Student: The target is 6,7-dimethyl-8-ribityllumazine synthase.

Target sequence: MGKGISKSIDPIGGIGARQVLGTLDASGMRFGIVVARFNDELTDELARSACQCLEQHGAKPETIDVVRVPGAYEIPVVAEKMAAGKRYDALIVLGVVVEGETQHAQMIIDTTGQSILDIACRHQIPVINEIVGVRNWAQAKARCLGGENTRGWYAAEAAIETARVYKQLG

Starting minibinder: MSSSKYDQKEIIRVILELVKEGRVKVKPGEEAAFILKTKDGDNIYVAMKRHAENSFQIFLFFENGGHVVFHVDADN

Co-folded model of the target and the binder:
């Protein structure tokens, strides 16, 4: 019996409607950000946008740890160490992989994505994955630059919302 | 080699197929939530925000307490 997913779905109904939803209130929380330096012109903007979002919603700068690693492949091992330390309410991982810069871009995205999912399940901590895979630089810029419409901003919103959900469950 | 309990690529594939088939209805700017079942009988609670025509932010909640969020870009 494999790890397959059935196409049978339950209606949204009451089970999914326990309505444990988070709010955009980051006060009192700690966040860990792991960001790849590869393509740092873009990844620095992702990290900046994420930090700006967290701070705009009440996180203090001293409660946000930004850890830089060389590339996307180095993100999972660092994220795992941070998750195991139990010091954060949520983790955010940020990277940019452009197809023209490597012939294995899709394999990098798939491998790191699966690793991040495994880490979140193993350590029971929210992990927001924005290791962005794009076909070209125009697409990379569109996703990483522009403030509140960036993957970095969306990642921070998700981190806050999810961390609040976890606090409601505990 | 560690064995993953959940296969993210398979989860993504199924979610995108359900959207394409109209079984999950979510327009740009909308959100949707539903439960996927694994062949082993586990529930995966899915919430998603469609930020644009082919941009989905997917929240997965696993019965063991794990939670991951990621973006999926889908070609139309």
């Amino acid at each position: 019996m494999g790890k397959g997913i059935s196409k049978s779905i339950d209606p949204i109904g009451g089970i999914g409607a326990r309505q444990v939803l988070g709010t955009l209130d980051a006060s009192g929380m700690r966040f860990g950000i792991v960001v790849a330096r590869f393509n740092d012109e873009l990844t620095d903007e992702l990290a900046r946008s994420a930090c700006q979002c967290l701070e705009q919603h009440g996180a203090k700068p001293e409660t946000i740890d930004v850890v830089r690693v060389p590339g996307a492949y180095e993100i999972p091992v660092v994220a795992e160490k941070m998750a195991a330390g139990k010091r954060y309410d949520a983790l955010i991982v940020l990277g940019v992989v452009v197809e023209g810069e490597t012939q294995h871009a899709q394999m990098i995205i798939d491998t790191t994505g699966q690793s991040i999912l495994d880490i979140a399940c193993r350590h029971q901590i929210p992990v927001i994955n924005e290791i962005v895979g794009v076909r070209n630089w125009a697409q990379a810029k569109a996703r990483c630059l522009g403030g509140e419409n960036t993957r970095g901003w969306y990642a921070a919103e998700a981190a806050i919302e999810t961390a609040r959900v976890y606090k409601q469950l505990g | 080699m560690s064995s993953s309990k959940y296969d993210q690529k398979e989860i993504i594939r199924v979610i995108l197929e359900l959207v394409k088939e109209g079984r999950v209805k979510v327009k740009p700017g909308e959100e949707a939530a539903f439960i996927l079942k694994t062949k082993d009988g586990d529930n995966i609670y899915v919430a998603m925000k469609r930020h644009a025509e082919n941009s989905f932010q997917i929240f997965l909640f696993f019965e063991n307490g794990g939670h991951v969020v990621f973006h999926v870009d889908a070609d139309n």

Tutor: All structures and outcomes here are model predictions, untested by experiment.

Student: Could swapping asparagine 64 to aspartate cost the binder some of its grip?

Tutor: Yes, the predicted grip loosens sharply. Loop residue Asn64 makes a backbone hydrogen bond with the target's Gln124, and the variant has no reliable placement. The side chains are similar in shape, so the added negative charge may be the problem.

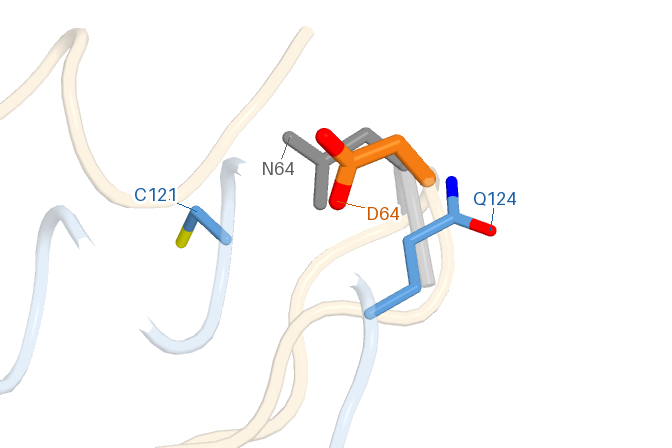
Asparagine 64 to aspartate, overlaid on the parent's pose near target Cys121 and Gln124, with the old side chain gray, the new orange and target residues blue. Each close-up shows one of several predicted models, with close polar atoms joined by dashes; only those that persist from model to model count as bonds in the text.

Student: Are glutamate 10 to aspartate, lysine 39 to tyrosine and valine 69 to methionine bad news together?

Tutor: Yes, predicted binding suffers, and the pose becomes uncertain. In the parent, helical Glu10 touches target Ile5, and loop residue Lys39 pairs backbones with target Gly4. Val69 pairs its strand with target Val127 and Asn129 while resting against Ile128 and Ala158. Any of the swaps could be responsible.

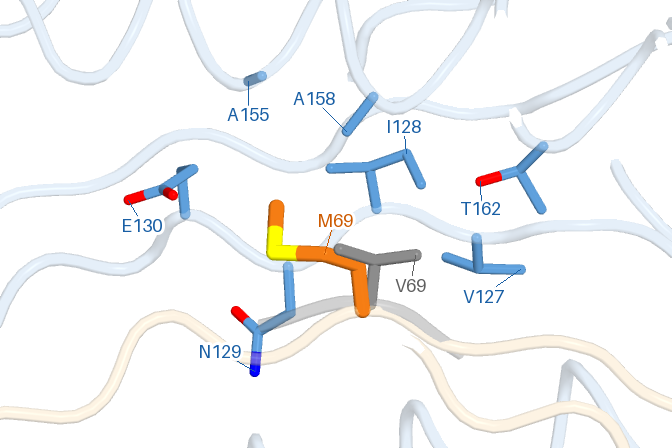
Valine 69 to methionine, with target Val127, Ile128, Asn129 and Ala158.

Student: Briefly: valine 68 to alanine and binding?

Tutor: It severely impairs predicted binding, leaving no dependable pose. Val68, in the fourth strand, lies against target Leu117. Alanine probably leaves a gap there, and it also favors strands less than valine does.

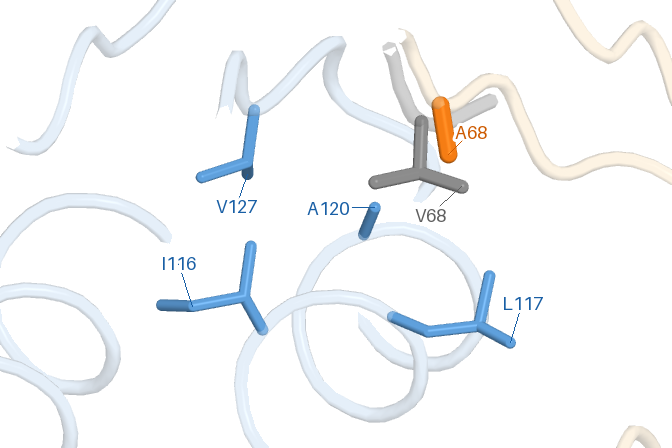
Valine 68 to alanine, with target Ile116, Leu117, Ala120 and Val127.

Student: Which direction does binding move with leucine 36 to phenylalanine?

Tutor: Steeply downward, in the prediction. Leu36, in the first strand, nestles against target Ile5. The variant cannot be placed with confidence, perhaps because a rigid ring fits poorly in that space.

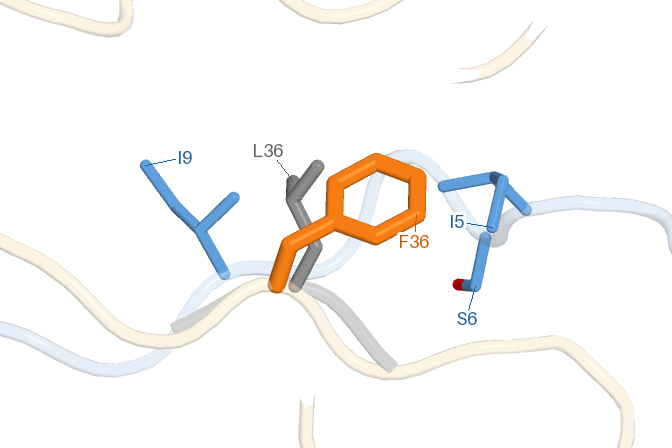
Leucine 36 to phenylalanine, overlaid on the parent's pose near target Ile5, Ser6 and Ile9.

Student: Does glycine 65 to alanine improve recognition of the target?

Tutor: No, predicted recognition worsens, and the pose is unclear. Gly65 opens the fourth strand, with its backbone hydrogen-bonded to target Tyr166. It may need a backbone shape that glycine adopts more easily than alanine.

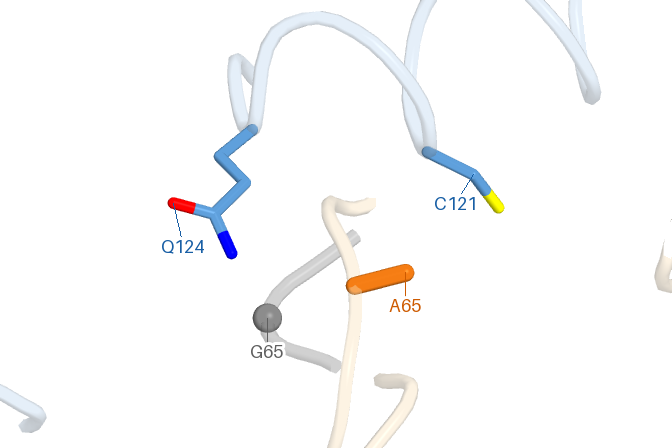
Glycine 65 to alanine, with target Cys121 and Gln124.

Student: Quick check on serine 4 to glutamate: gain, loss, or wash?

Tutor: A large predicted loss, with no trustworthy pose. Loop residue Ser4 hydrogen-bonds to target Asp118 and, through backbone, to Lys3. Glutamate would replace a small hydrogen-bond donor with a negative charge that Asp118 likely repels.

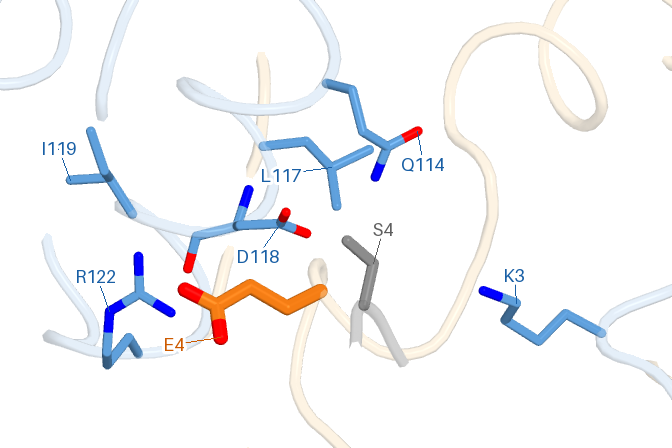
Serine 4 to glutamate, overlaid on the parent's pose near target Lys3 and Asp118.

Student: Could alanine 47 to lysine weaken the binder's hold?

Tutor: No, the predicted hold tightens greatly. Ala47, in the second strand, has no lasting target contact, whereas lysine reaches target Glu161 and forms a salt bridge. That added attraction plausibly explains the gain, and this design becomes the parent.

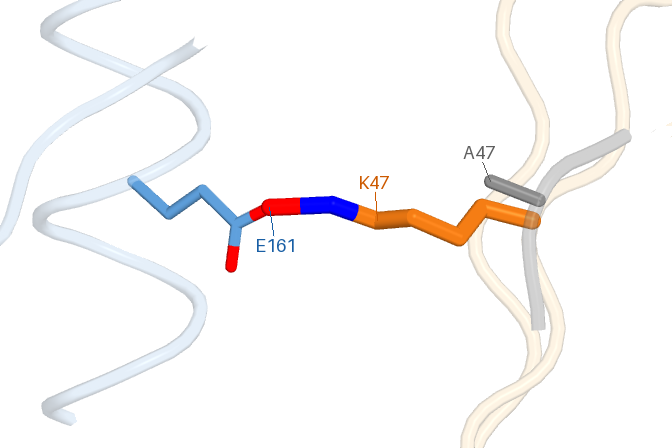
Alanine 47 to lysine, with target Glu161.

Student: Frankly, is phenylalanine 70 to isoleucine bad news?

Tutor: Yes, predicted binding suffers, so the parent stays. Both side chains only graze target Asn129 from the fourth strand, and those contacts don't explain the drop.

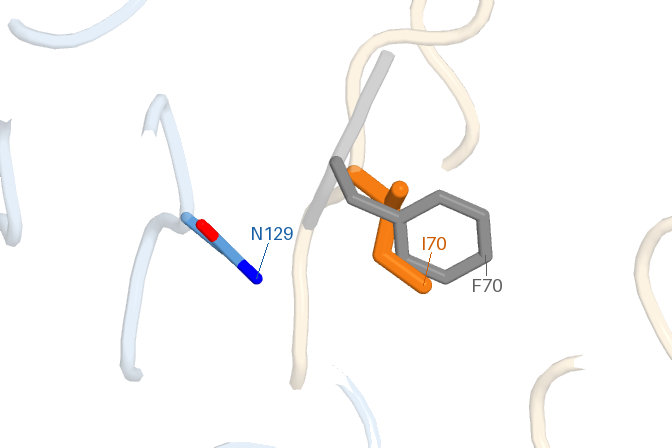
Phenylalanine 70 to isoleucine, with target Asn129.

Student: In short: glutamate 17 to glutamine and binding?

Tutor: It badly impairs predicted binding. Helical Glu17 forms a salt bridge with target Lys7, while the glutamine variant has no reliable pose. Glutamine keeps the size but drops the charge, suggesting that negative charge helps here.

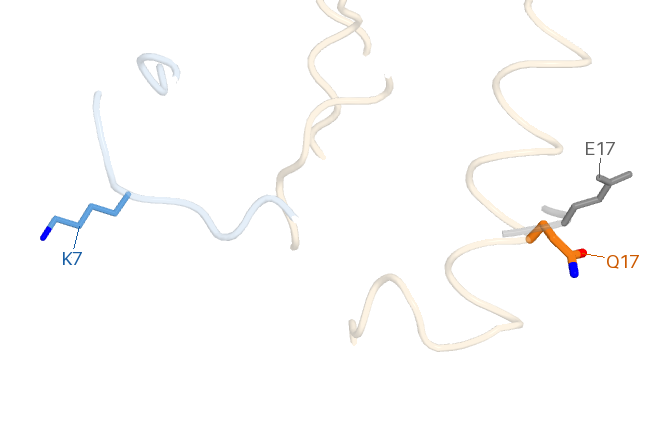
Glutamate 17 to glutamine, with target Lys7.

Student: Which way does binding go with glutamine 8 to leucine, alanine 32 to valine and histidine 51 to arginine?

Tutor: Upward, as modelled, and all three enter the parent. Helical Leu8 keeps glutamine's contacts with target Gly113 and Leu117 and the backbone hydrogen bond with Gln114, and now also lies against Gln114. In the second strand, Arg51 still leans on target Tyr154 and adds a salt bridge to Glu157. Strand position 32 has no stable target contact before or after. Better hydrophobic fit and the new charge pair could each help, but neither is isolated.

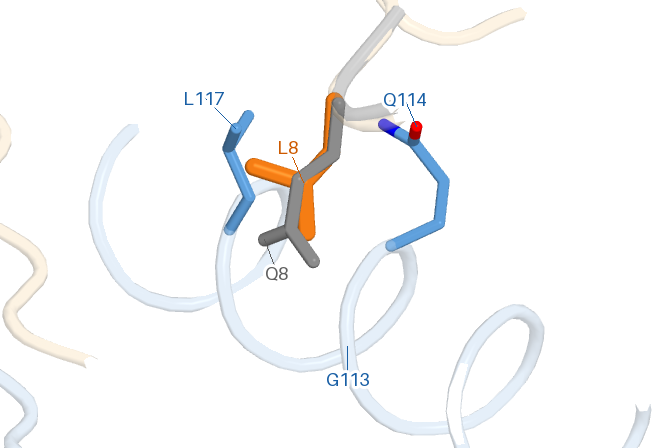
Glutamine 8 to leucine, with target Gly113, Gln114 and Leu117.

Student: Do leucine 8 to phenylalanine, arginine 23 to phenylalanine and histidine 71 to asparagine improve recognition?

Tutor: No, predicted recognition worsens drastically, and no clear pose emerges. In the parent, Leu8 fits against the target's helix at Leu117, and loop residue Arg23 hydrogen-bonds to the backbone of target Lys7. Strand residue His71 hydrogen-bonds to target Glu130 and touches Arg151 and Tyr154. Crowding or lost hydrogen bonds could contribute, but the swaps can't be separated.

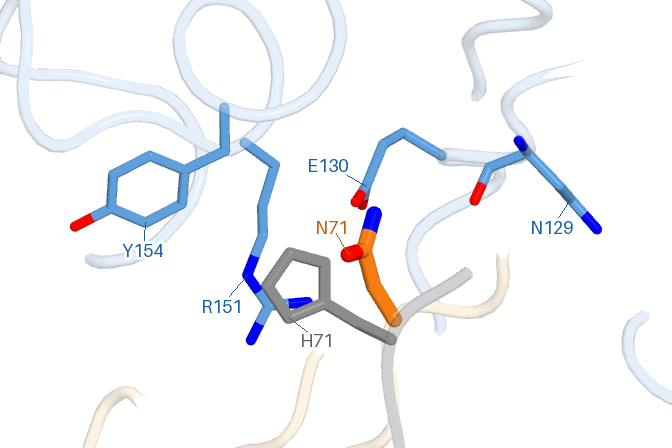
Histidine 71 to asparagine, overlaid on the parent's pose near target Glu130, Arg151 and Tyr154.

Student: Histidine 67 to alanine: gain, loss, or wash?

Tutor: A predicted gain, making this the parent. In the fourth strand, Ala67 gives up histidine's contact with target Tyr166 but still touches Pro126 and pairs backbones with Val127. The binder's Phe61 shifts from target Leu169 to Thr162 and Val165, its Phe59 gains target Glu161, and its Asn64 leaves target Cys121. The smaller side chain may let those rings settle better.

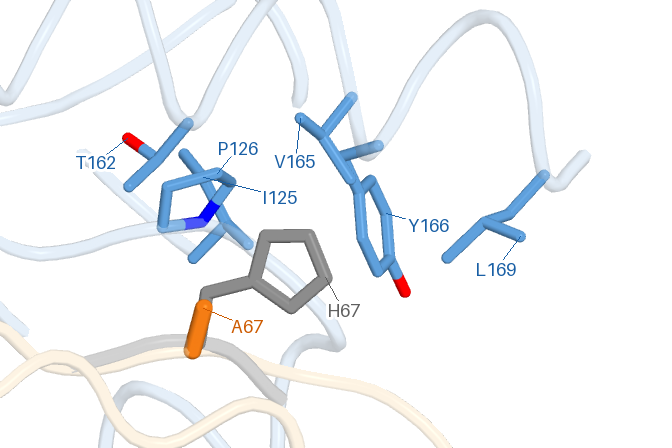
Histidine 67 to alanine, with target Pro126, Thr162, Val165 and Tyr166.

Student: Could glutamate 21 to glutamine cost some grip?

Tutor: No, the predicted grip stays about as before, and the parent is kept. Helical position 21 loses its salt bridge to target Lys7 and makes no lasting replacement contact. That bridge seems dispensable, perhaps because the binder's Glu17 still supplies negative charge nearby.

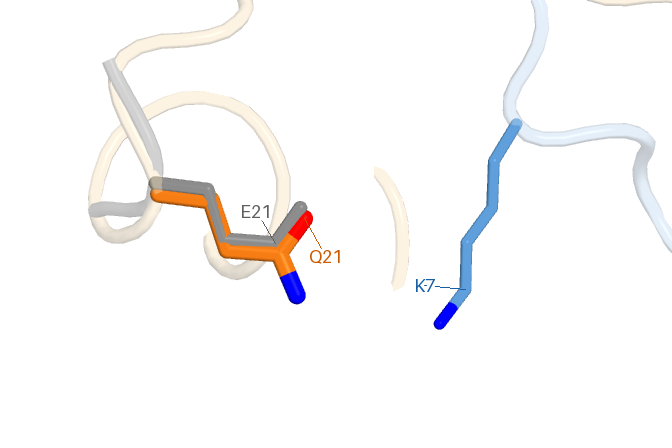
Glutamate 21 to glutamine, with target Lys7.

Student: Is phenylalanine 61 to tyrosine bad news?

Tutor: No, the prediction is roughly neutral, so the swap isn't kept. Either ring rests on target Thr162 and Val165 from the third strand. The hydroxyl appears tolerated without adding anything useful.

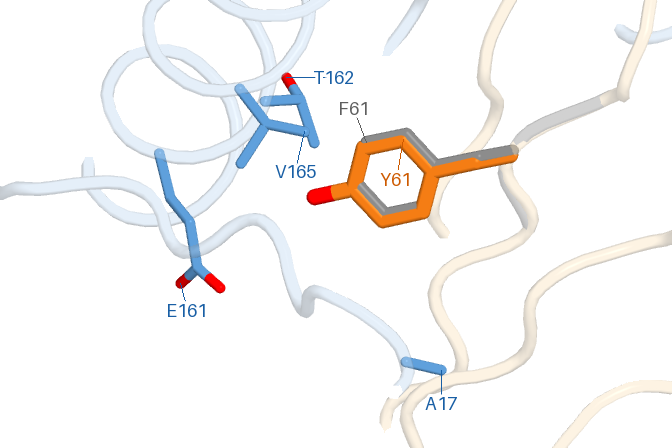
Phenylalanine 61 to tyrosine, with target Thr162 and Val165.

Student: Briefly: phenylalanine 34 to tyrosine, leucine 36 to valine, phenylalanine 70 to tryptophan, and binding?

Tutor: Together these strand swaps impair predicted binding. Tyr34 still meets target Ile9, Val36 still meets Ile5, and Trp70 now presses against Ile109 and Asn129. Elsewhere, some contacts go, including binder Glu10 with target Ile5 and binder Phe59 with target Thr162. The fit may be disturbed, though no single swap can be blamed.

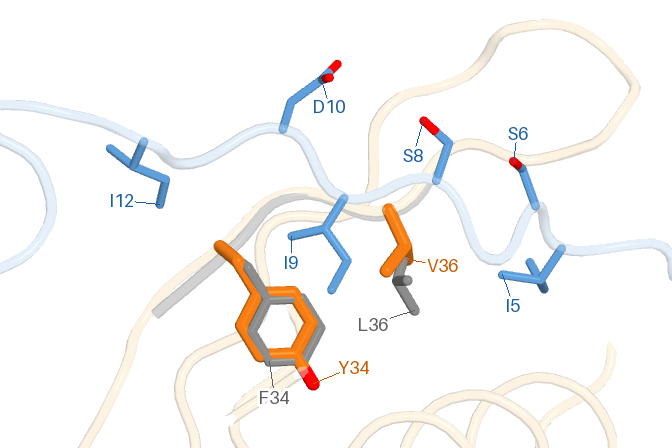
Leucine 36 to valine and phenylalanine 34 to tyrosine, with target Ile5 and Ile9.

Student: Where does binding move with glutamate 17 to aspartate, arginine 23 to glutamate and glutamate 31 to asparagine?

Tutor: It stays about flat in the prediction, and the parent stands. Asp17 only brushes target Lys7, losing the salt bridge. Glu23 loses arginine's hydrogen bond to that lysine's backbone and skims target Ile9. Strand position 31 has no consistent target contact either way. So the bridge from 17 isn't essential in this combination. Unlike glutamine, aspartate keeps the negative charge, which may suffice, or the other swaps may compensate.

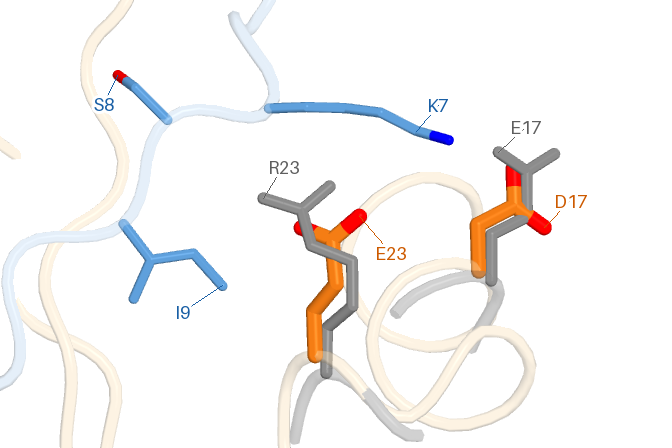
Arginine 23 to glutamate and glutamate 17 to aspartate, with target Lys7, Ser8 and Ile9.

Student: Does asparagine 76 to isoleucine improve recognition?

Tutor: No, predicted recognition is essentially unaffected. Asn76, the binder's last residue, hydrogen-bonds to target Arg143 and the backbone of Gly133, while isoleucine makes no lasting contact. Such bonds at a probably mobile chain end may be worth little.

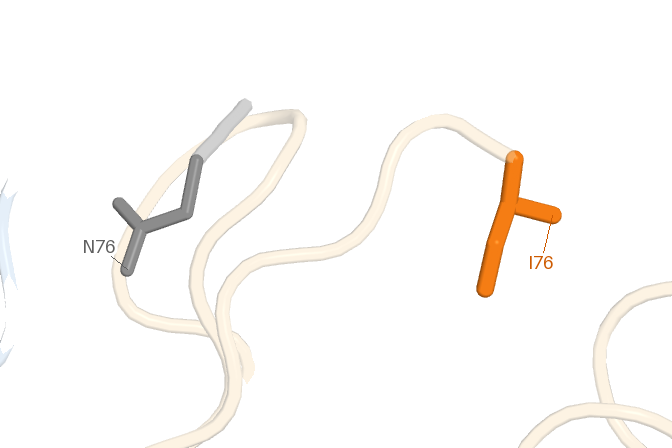
Asparagine 76 to isoleucine, with the old binder overlaid on the new pose and no target residue near enough to draw.

Student: Which design is best overall?

Tutor: The parent carrying Leu8, Val32, Lys47, Arg51 and Ala67. It has a confidently modelled interface and far better predicted binding than the start.

Final sequence: MSSSKYDLKEIIRVILELVKEGRVKVKPGEEVAFILKTKDGDNIYVKMKRRAENSFQIFLFFENGGAVVFHVDADN

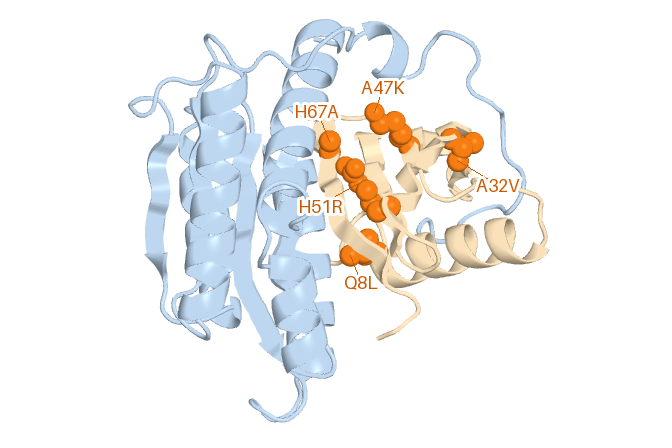
The whole final complex, with the target pale blue, the binder pale orange and side chains changed from the start as orange spheres.

Student: What does this target want from a binder?

Tutor: The predictions favor backbone pairing in two places: binder positions 35, 37 and 39 along the target's N-terminal segment, and 67 and 69 along its Val127 to Asn129 strand. Around these, they favor fitted hydrophobic side chains: Leu36 against target Ile5, Leu8 and Val68 against target Leu117, and aromatic rings at 59 and 61 over target Thr162, with a small residue at 67.

They also favor complementary charge. Lysine at 47, facing target Glu161, is the clearest single gain. Arginine at 51, facing target Glu157, helps as part of a group at least, and an acidic residue seems to suit 17, near target Lys7. The side-chain contacts at 21 and 76 look optional.

The models argue against acids at binder positions 4 and 64, phenylalanine at 36, alanine at 65 or 68, glutamine at 17 and isoleucine at 70.